# Side-chain replacements in a minibinder against a CZB domain-containing protein

The target was a CZB domain-containing protein from Campylobacter hyointestinalis.

Target sequence: MIATDIFVSLAKLDHVIFKIIGYGHVLTKDYESMGDHLSCRLGKWYAGAGKEAFGTTPQYSKLIEPHKHVHESINKAIELSKNHSSNDKVLEQFNKAEEESSKLFNIFNEMVEAKTCSMG

Starting minibinder: MDEEKVRTAVRNAGRFLSFNRRLREILSRRGDDDDDDDDREEALEILAEFRDSDDYKEAYEVASSVLS

The two are predicted to dock like this:
Amino acid sequence: MIATDIFVSLAKLDHVIFKIIGYGHVLTKDYESMGDHLSCRLGKWYAGAGKEAFGTTPQYSKLIEPHKHVHESINKAIELSKNHSSNDKVLEQFNKAEEESSKLFNIFNEMVEAKTCSMG
Amino acid sequence: MDEEKVRTAVRNAGRFLSFNRRLREILSRRGDDDDDDDDREEALEILAEFRDSDDYKEAYEVASSVLS
């Protein structure tokens, strides 16, 4: 129980930091792409311990798309900025990243709540 | 893993959201003529504050220990 809510909180923190760094790449004109969703801590957990612990839950299957979209939207924003696309297109990608991040975090909250209820 | 360090880093996550918000605000207000060195310099200052914060260093160390 505590380990699950701790990991969820760390995954959320990782993706807040991921976004901060993404904004930084665009705003400071350091157009290095960032990693994909498979290489981060959440991606490794998803393929390993997370599958073992949560693989039969509906929340587990719901994680992949918003997680992938956060990484893709940030990397697309960097690419668009590097290629001198309009700021509106860049901002649209960051807005999508924020939206997908919110979905991801809500699914994490559901996952923790479902685990608590099944134990209780 | 040191659960107290993890809990502290998680508690401090709210402060990281302020860095996210501040950087997003810069992006939201800049235009297509966005080679304004003032916006870049403001972003560099925010990122330096974030990177040099004890909260970031602790969060990074906690994240590394969980993966090892």
């Amino acid at each position: 129980m505590i380990a699950t809510d701790i990991f969820v909180s760390l995954a959320k923190l990782d993706h807040v930091i991921f976004k901060i760094i993404g904004y930084g790449h665009v705003l400071t004109k350091d157009y290095e792409s960032m990693g994909d969703h498979l290489s981060c801590r959440l991606g490794k957990w998803y393929a390993g311990a997370g599958k073992e612990a949560f693989g039969t839950t509906p929340q587990y299957s719901k994680l992949i798309e918003p997680h992938k979209h956060v990484h893709e939207s940030i990397n697309k924003a960097i690419e668009l900025s590097k290629n001198h696309s309009s700021n509106d297109k860049v901002l649209e990608q960051f807005n999508k990243a924020e939206e997908e991040s919110s979905k991801l975090f809500n699914i994490f909250n559901e996952m923790v709540e479902a685990k608590t209820c099944s134990m209780g | 893993m040191d659960e107290e360090k993890v809990r502290t880093a998680v508690r401090n996550a709210g402060r990281f959201l302020s860095f996210n918000r501040r950087l997003r605000e810069i992006l939201s207000r800049r235009g297509d003529d966005d080679d304004d060195d003032d916006d870049r310099e403001e972003a560099l200052e925010i990122l330096a504050e974030f990177r040099d914060s004890d909260d970031y260093k602790e969060a990074y160390e906690v994240a590394s220990s969980v993966l090892s």

All the structures and binding outcomes here were predicted by computer, and none was measured.

1. We began with N20M and A63L. In the binder's first helix, Asn20 lay against target Lys19, and in its third, Ala63 made a backbone hydrogen bond to target Arg41. The candidate outperformed the starting design in silico and became the template, meaning the best design so far. Met20 reached the target's Lys19, Ile20 and Tyr23, while Leu63 met its Leu10, Asp14 and Arg41. Larger nonpolar side chains probably covered more surface, though neither could be credited alone.

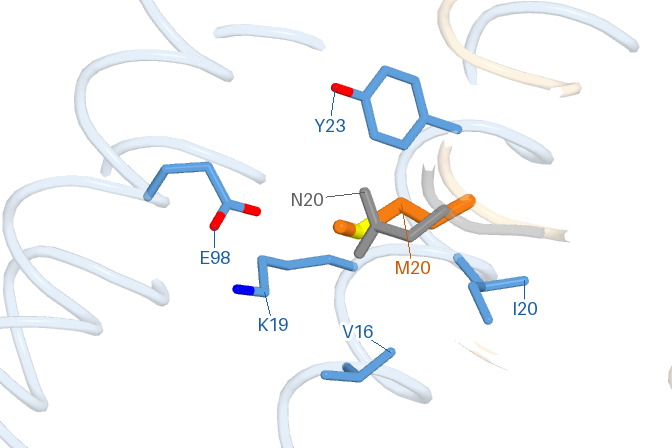
N20M near target Lys19, Ile20 and Tyr23, with the old side chain gray, the new one orange and target residues blue. Each close-up shows one of several predicted models, with close polar atoms joined by dashes; only those that persist from model to model count as bonds in the text.

2. Next came L23M and D35S. Leu23, in the first helix, rested on target Ile20, Tyr23 and Leu27, and the loop residue Asp35 formed a salt bridge with target Lys29. The result was computed to be about neutral, so the template stayed. Met23 lost Ile20 and Ser35 only grazed Lys29, suggesting that neither original contact was essential.

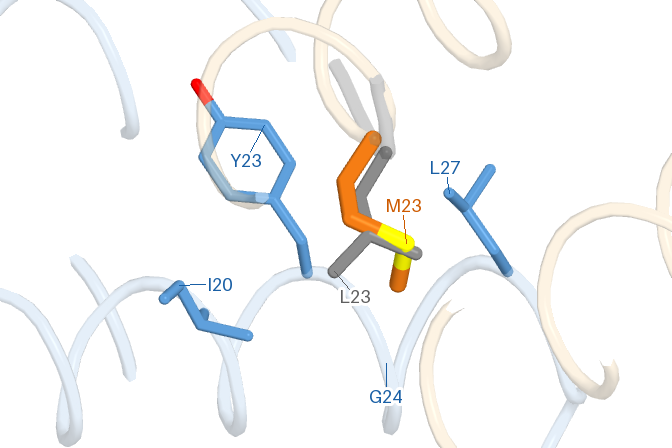
L23M beside target Ile20, Tyr23 and Leu27.

3. S64D altered a third-helix serine that just brushed target Arg41. In silico, the candidate drew level with the template and was set aside. Asp64 did form a salt bridge with Arg41, but exposed charges give up favorable interactions with water when they pair, which may have cancelled the gain.

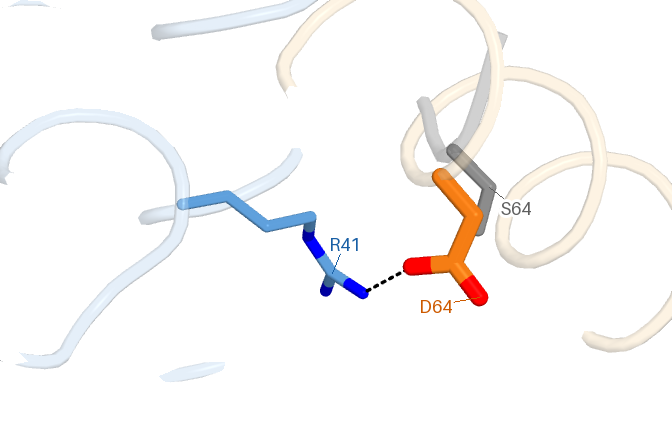
S64D beside target Arg41.

4. L27D was paired with L47M. The binder's first-helix Leu27 nestled among target Tyr23, Leu27, Val90, Leu91 and Phe94, and its second-helix Leu47 lay over target Gly24. These replacements were expected to hurt badly, and no reliable bound arrangement emerged. A carboxylate in such a nonpolar pocket was the likelier cause, although Met47 was not tested separately.

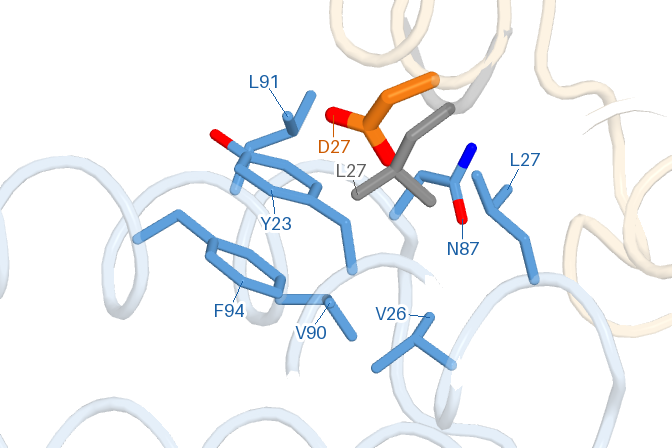
L27D, overlaid on the template's pose, among target Tyr23, Leu27, Val90, Leu91 and Phe94.

5. F16K changed a first-helix phenylalanine that leaned on target Leu13 and Ile17. It was computed to be strongly unfavorable, and the binder could not be placed with confidence. Lysine presumably brought a charge to a hydrophobic surface that offered it no partner.

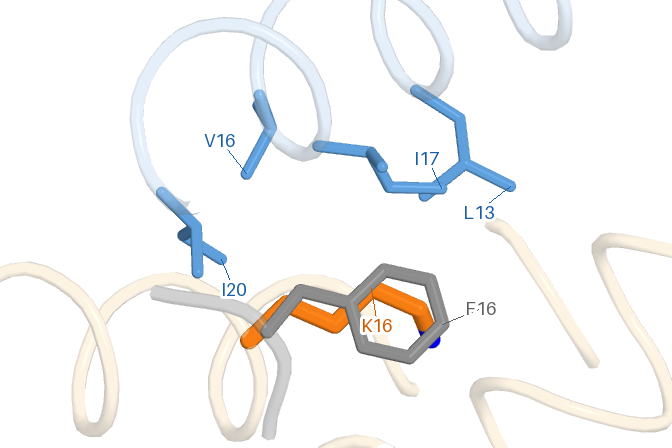
F16K near target Leu13, Val16, Ile17 and Ile20.

6. F16L replaced the same ring, with its contacts to target Leu13 and Ile17. This candidate outperformed the template in silico and took its place. Leu16 kept only Ile17, while binder Ala59 now reached target Leu13. A smaller side chain that remained nonpolar may have let the helices settle more closely against the target.

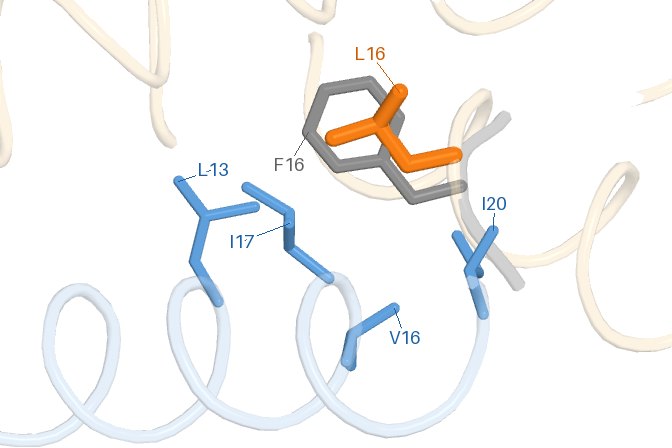
F16L near target Leu13, Val16, Ile17 and Ile20.

7. Near the end of the third helix, L67F replaced a leucine touching target Phe7, Leu10, Ala11 and Arg41. It was expected neither to help nor to hurt, and the template was retained. The ring held only Phe7 and Arg41, so its extra bulk apparently bought no better fit here.

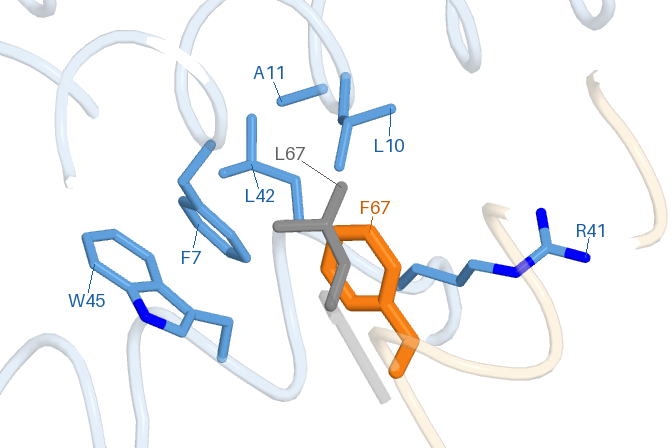
L67F near target Phe7, Leu10, Ala11, Arg41 and Trp45.

8. L16K and S28Q both fell in the first helix, where Leu16 contacted target Ile17 and Ser28 skimmed target Leu91. The candidate underperformed by a wide margin in silico. Lys16 lay against target Leu13 instead, Gln28 leaned on Leu91, and binder Ala59 lost its contact with Leu13. Given the earlier F16K result, lysine was the main suspect, though glutamine may have contributed.

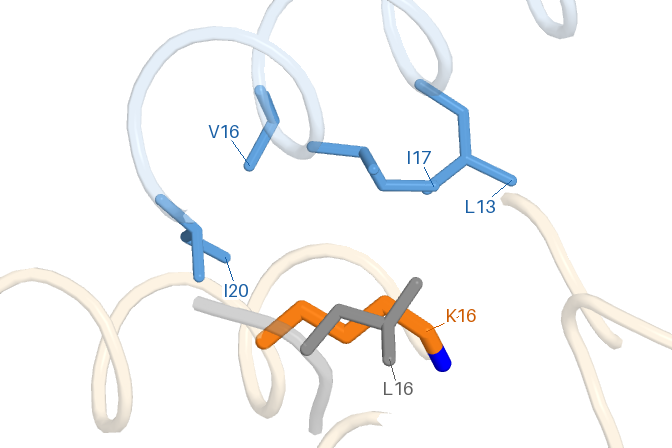
L16K near target Leu13, Val16, Ile17 and Ile20.

9. We then had V10I together with L67F. First-helix Val10 touched target Ser9 and Leu10, and Leu67 still met target Phe7, Leu10, Ala11 and Arg41. The combination was computed to be favorable and became the template. Ile10 extended to target Ile6, while Phe67 kept the leucine's partners and added target Trp45. Since L67F alone had been neutral, the gain probably came from isoleucine's extra reach, either directly or by helping the ring seat.

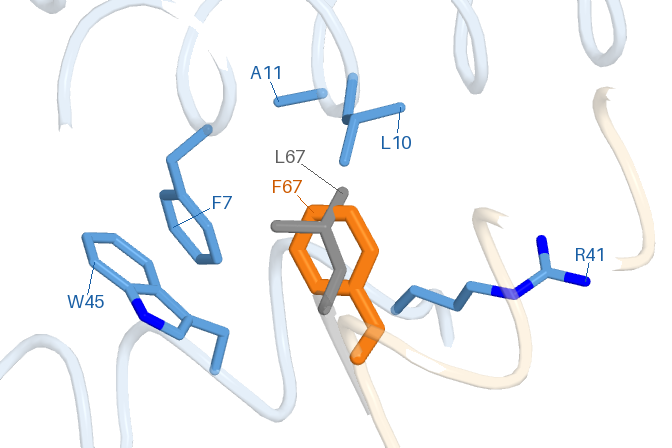
L67F among target Phe7, Leu10, Ala11, Arg41 and Trp45.

10. R24E reversed a charge in the first helix, where Arg24 lay along target Tyr23 and hydrogen-bonded to both it and target Asn95. The replacement was expected to hurt and was dropped. Glu24 still touched Tyr23, but the hydrogen bonds were gone, plausibly because glutamate is shorter and lacks arginine's donor groups.

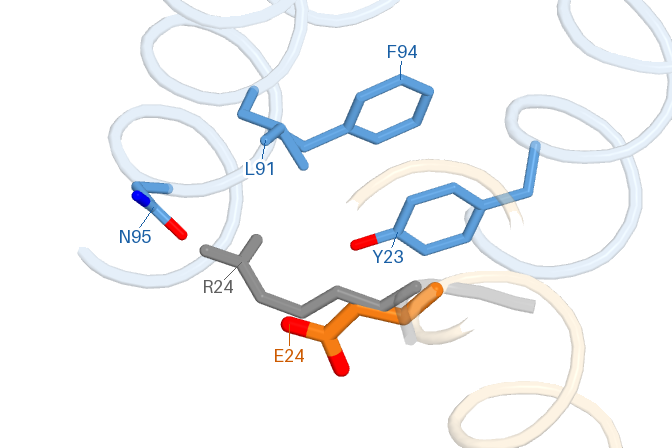
R24E near target Tyr23 and Asn95.

11. V6I came with L47Y. Val6, early in the first helix, contacted target Ile6 and Leu10, and Leu47 covered target Gly24. The candidate performed much like the template in silico and was not adopted. Tyr47 added target Ile21, but the binder's new Ile6 kept only Leu10, and its Phe50 lost target Ile17. Gains and losses may simply have balanced.

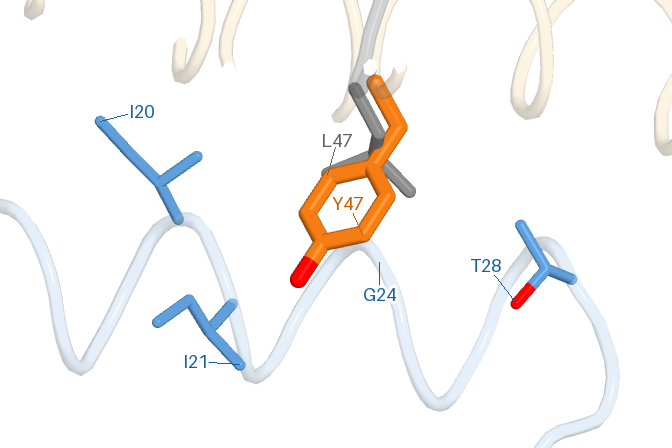
L47Y near target Ile21 and Gly24.

12. E41R concerned a second-helix glutamate with no lasting contact to the target. Its effect was computed to be negligible, leaving the template as it was. The arginine found no partner either, which probably explained why the charge mattered so little.

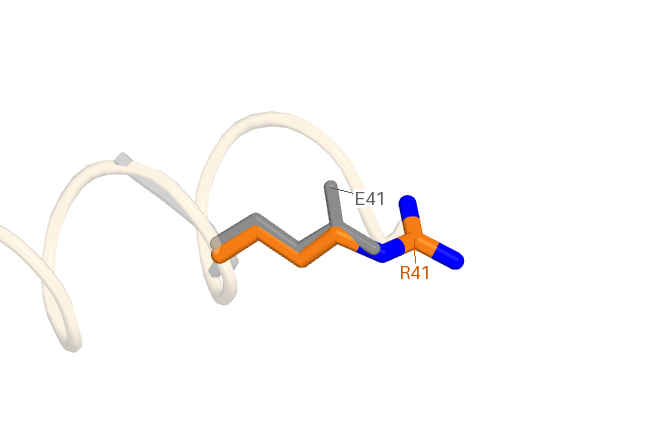
E41R, with no target residue near enough to be drawn.

13. D32L was combined with A59R. In the loop, Asp32 touched target Ser86 and hydrogen-bonded to the backbone of target Asn87, while third-helix Ala59 sat against target Leu13. The pair was expected to hurt severely. Leu32 only brushed Asn87, Arg59 made glancing contact with target Leu13 and Ile17, and several first-helix contacts disappeared. A large charged residue in alanine's place may have displaced the binder, but the loop change could have shared the blame.

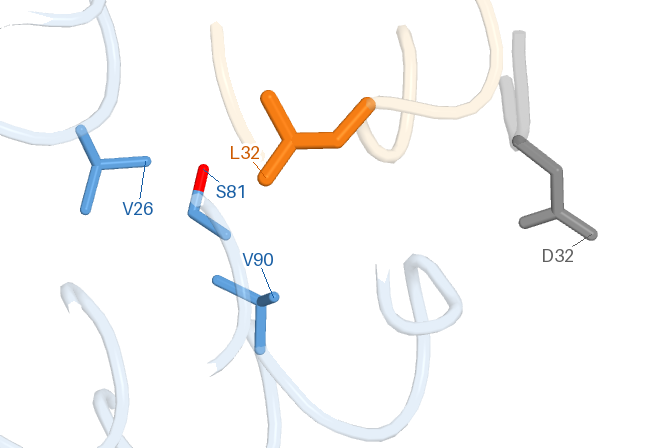
D32L near target Val26, Ser81 and Val90, with the old binder overlaid on the new pose.

14. G31A added a methyl group to a loop glycine that had no consistent target contact. It made no real difference in silico and was not kept. Alanine also stayed clear of the target, and the loop seemed to tolerate it.

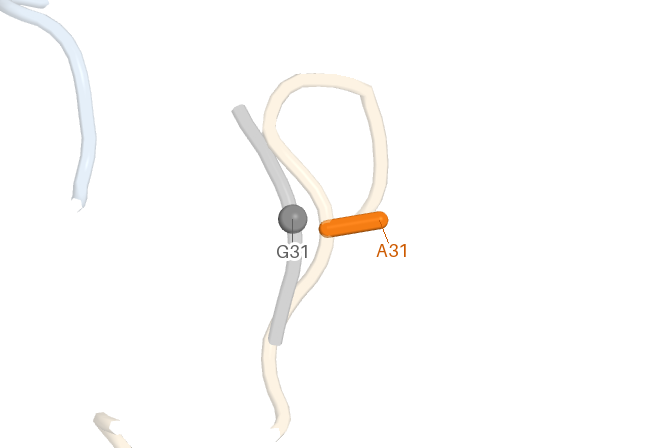
G31A, with no target residue within drawing distance.

15. S28K and Y56H followed. Ser28 lay at the fringe of target Leu91, and third-helix Tyr56 rested on target Ile17. Together the replacements were computed to be highly unfavorable. Lys28 reached Leu91, but His56 had no stable target contact, and binder Glu3 and Arg7 lost theirs. Either the lost tyrosine packing or a long polar residue at 28, a feature shared with the S28Q candidate, might have been responsible.

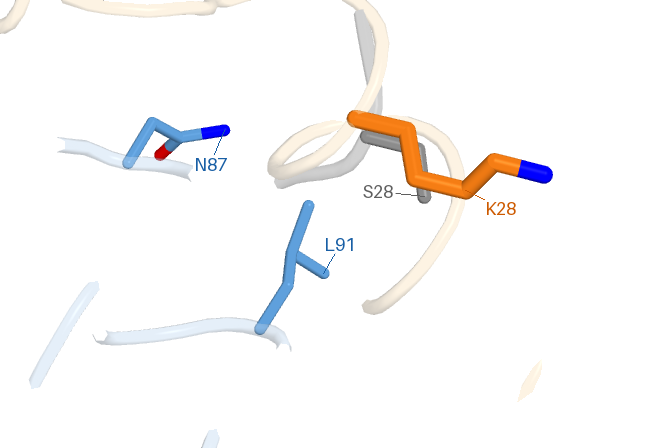
S28K near target Asn87 and Leu91.

16. L23F and L63V enlarged one side chain and shortened another. Leu23 touched target Tyr23 and Leu27, and Leu63 touched target Leu10, Asp14 and Arg41. The candidate roughly matched the template in silico without displacing it. Phe23 added target Ile20 and Gly24, and Val63 exchanged Leu10 for target Leu13. Binder Arg30 and Asp32 lost hydrogen bonds to target Asn87, perhaps offsetting the added packing.

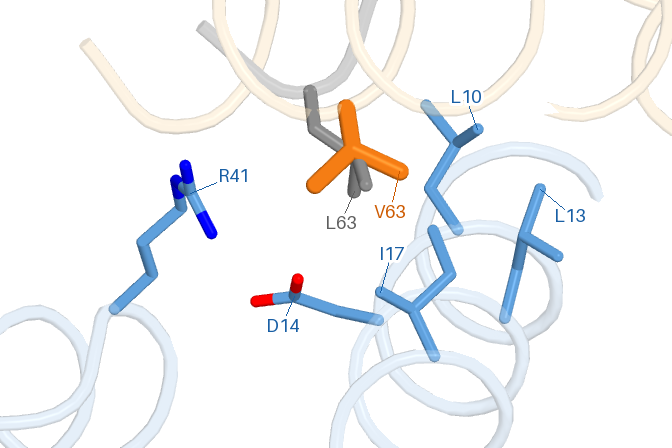
L63V near target Leu10, Leu13, Asp14 and Arg41.

17. L27F was joined by F67S. Binder Leu27 filled the pocket around target Tyr23, Leu91 and Phe94, and Phe67 spanned the patch including target Phe7 and Trp45. This candidate underperformed in silico. Phe27 stayed in the pocket, gaining target Val26 but losing Tyr23 and a backbone hydrogen bond to target Asn87. Ser67 made only a hydrogen bond to target Arg41. Uncovering that patch seemed costly, although the two effects were not separated.

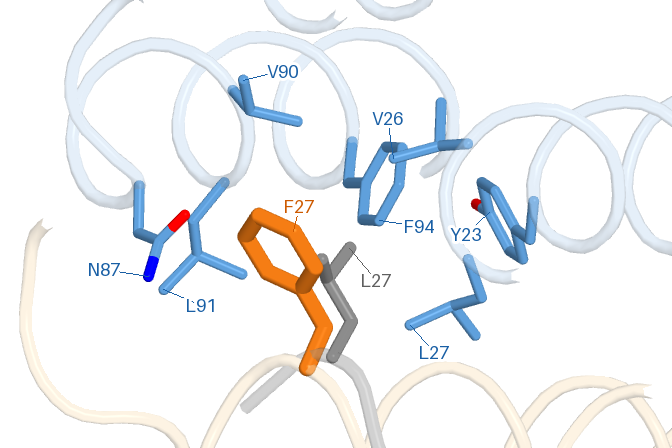
L27F among target Tyr23, Val26, Leu27, Val90, Leu91 and Phe94.

18. R7L and A13Q changed the first helix, where Arg7 formed a salt bridge with target Asp5 and touched target Ile6, and Ala13 fitted against target Leu13. They were computed to be unfavorable. Leu7 merely grazed Ile6, and Gln13 scarcely met Leu13. The missing salt bridge, a poorly fitting glutamine, or both could have accounted for this.

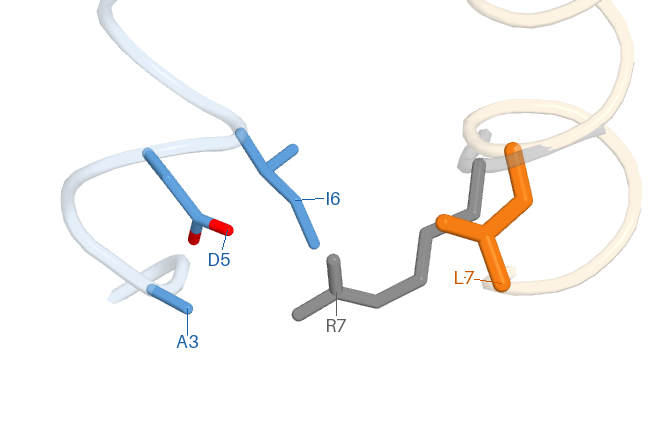
R7L near target Ala3, Asp5 and Ile6.

19. R7A and A13V revisited Arg7, the partner of target Asp5 and Ile6, and Ala13, the neighbor of target Leu13. These replacements too were expected to hurt, and the template stood. Ala7 made no steady contact, while Val13 still touched Leu13. Both candidates at these positions removed the salt bridge and enlarged residue 13, so either could have been the cause.

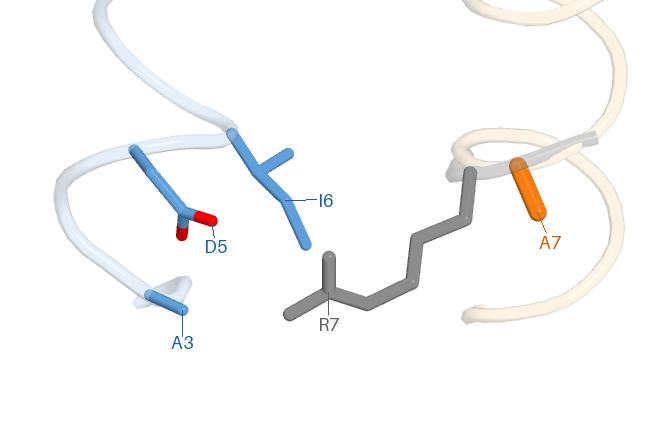
R7A near target Ala3, Asp5 and Ile6.

The best design overall was candidate 9, carrying V10I, F16L, N20M, A63L and L67F. It far outperformed the starting design in silico, and its interface was predicted with confidence.

Final sequence: MDEEKVRTAIRNAGRLLSFMRRLREILSRRGDDDDDDDDREEALEILAEFRDSDDYKEAYEVLSSVFS

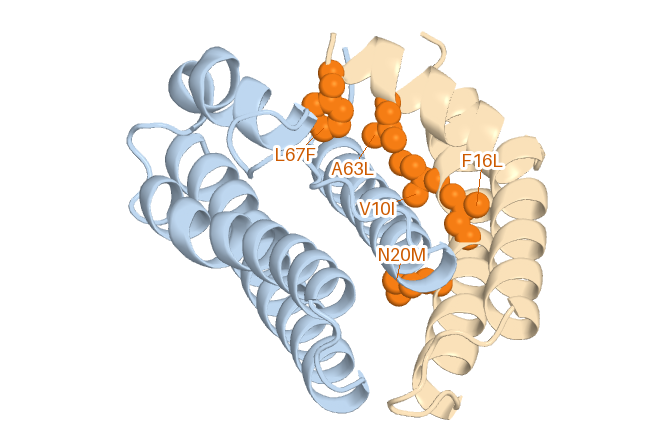
The final complex, with the target pale blue, the binder pale orange and the side chains that differ from the start as orange spheres.

So what did this target want? The predictions favored nonpolar side chains of the right size along its helices. On the binder, that meant Ile10, Leu63 and Phe67 around target Leu10, Met20 against target Ile20 and Tyr23, and Leu27 in the pocket by target Leu91 and Phe94. At position 16, they preferred leucine to phenylalanine and strongly disfavored lysine. Positions 23 and 47 appeared to accept several hydrophobic or aromatic shapes.

Among polar contacts, the predictions most clearly favored Arg24, which hydrogen-bonded to target Tyr23 and Asn95. Evidence from paired replacements also supported keeping Arg7 by target Asp5, Asp32 by target Asn87, Tyr56 on target Ile17, and small residues at 13, 28 and 59. Changes at binder positions 31 and 41, or an extra salt bridge from 64, brought no predicted gain. Above all, the predictions argued against putting charge on the hydrophobic face, at position 16 and probably at 27 and 59 as well.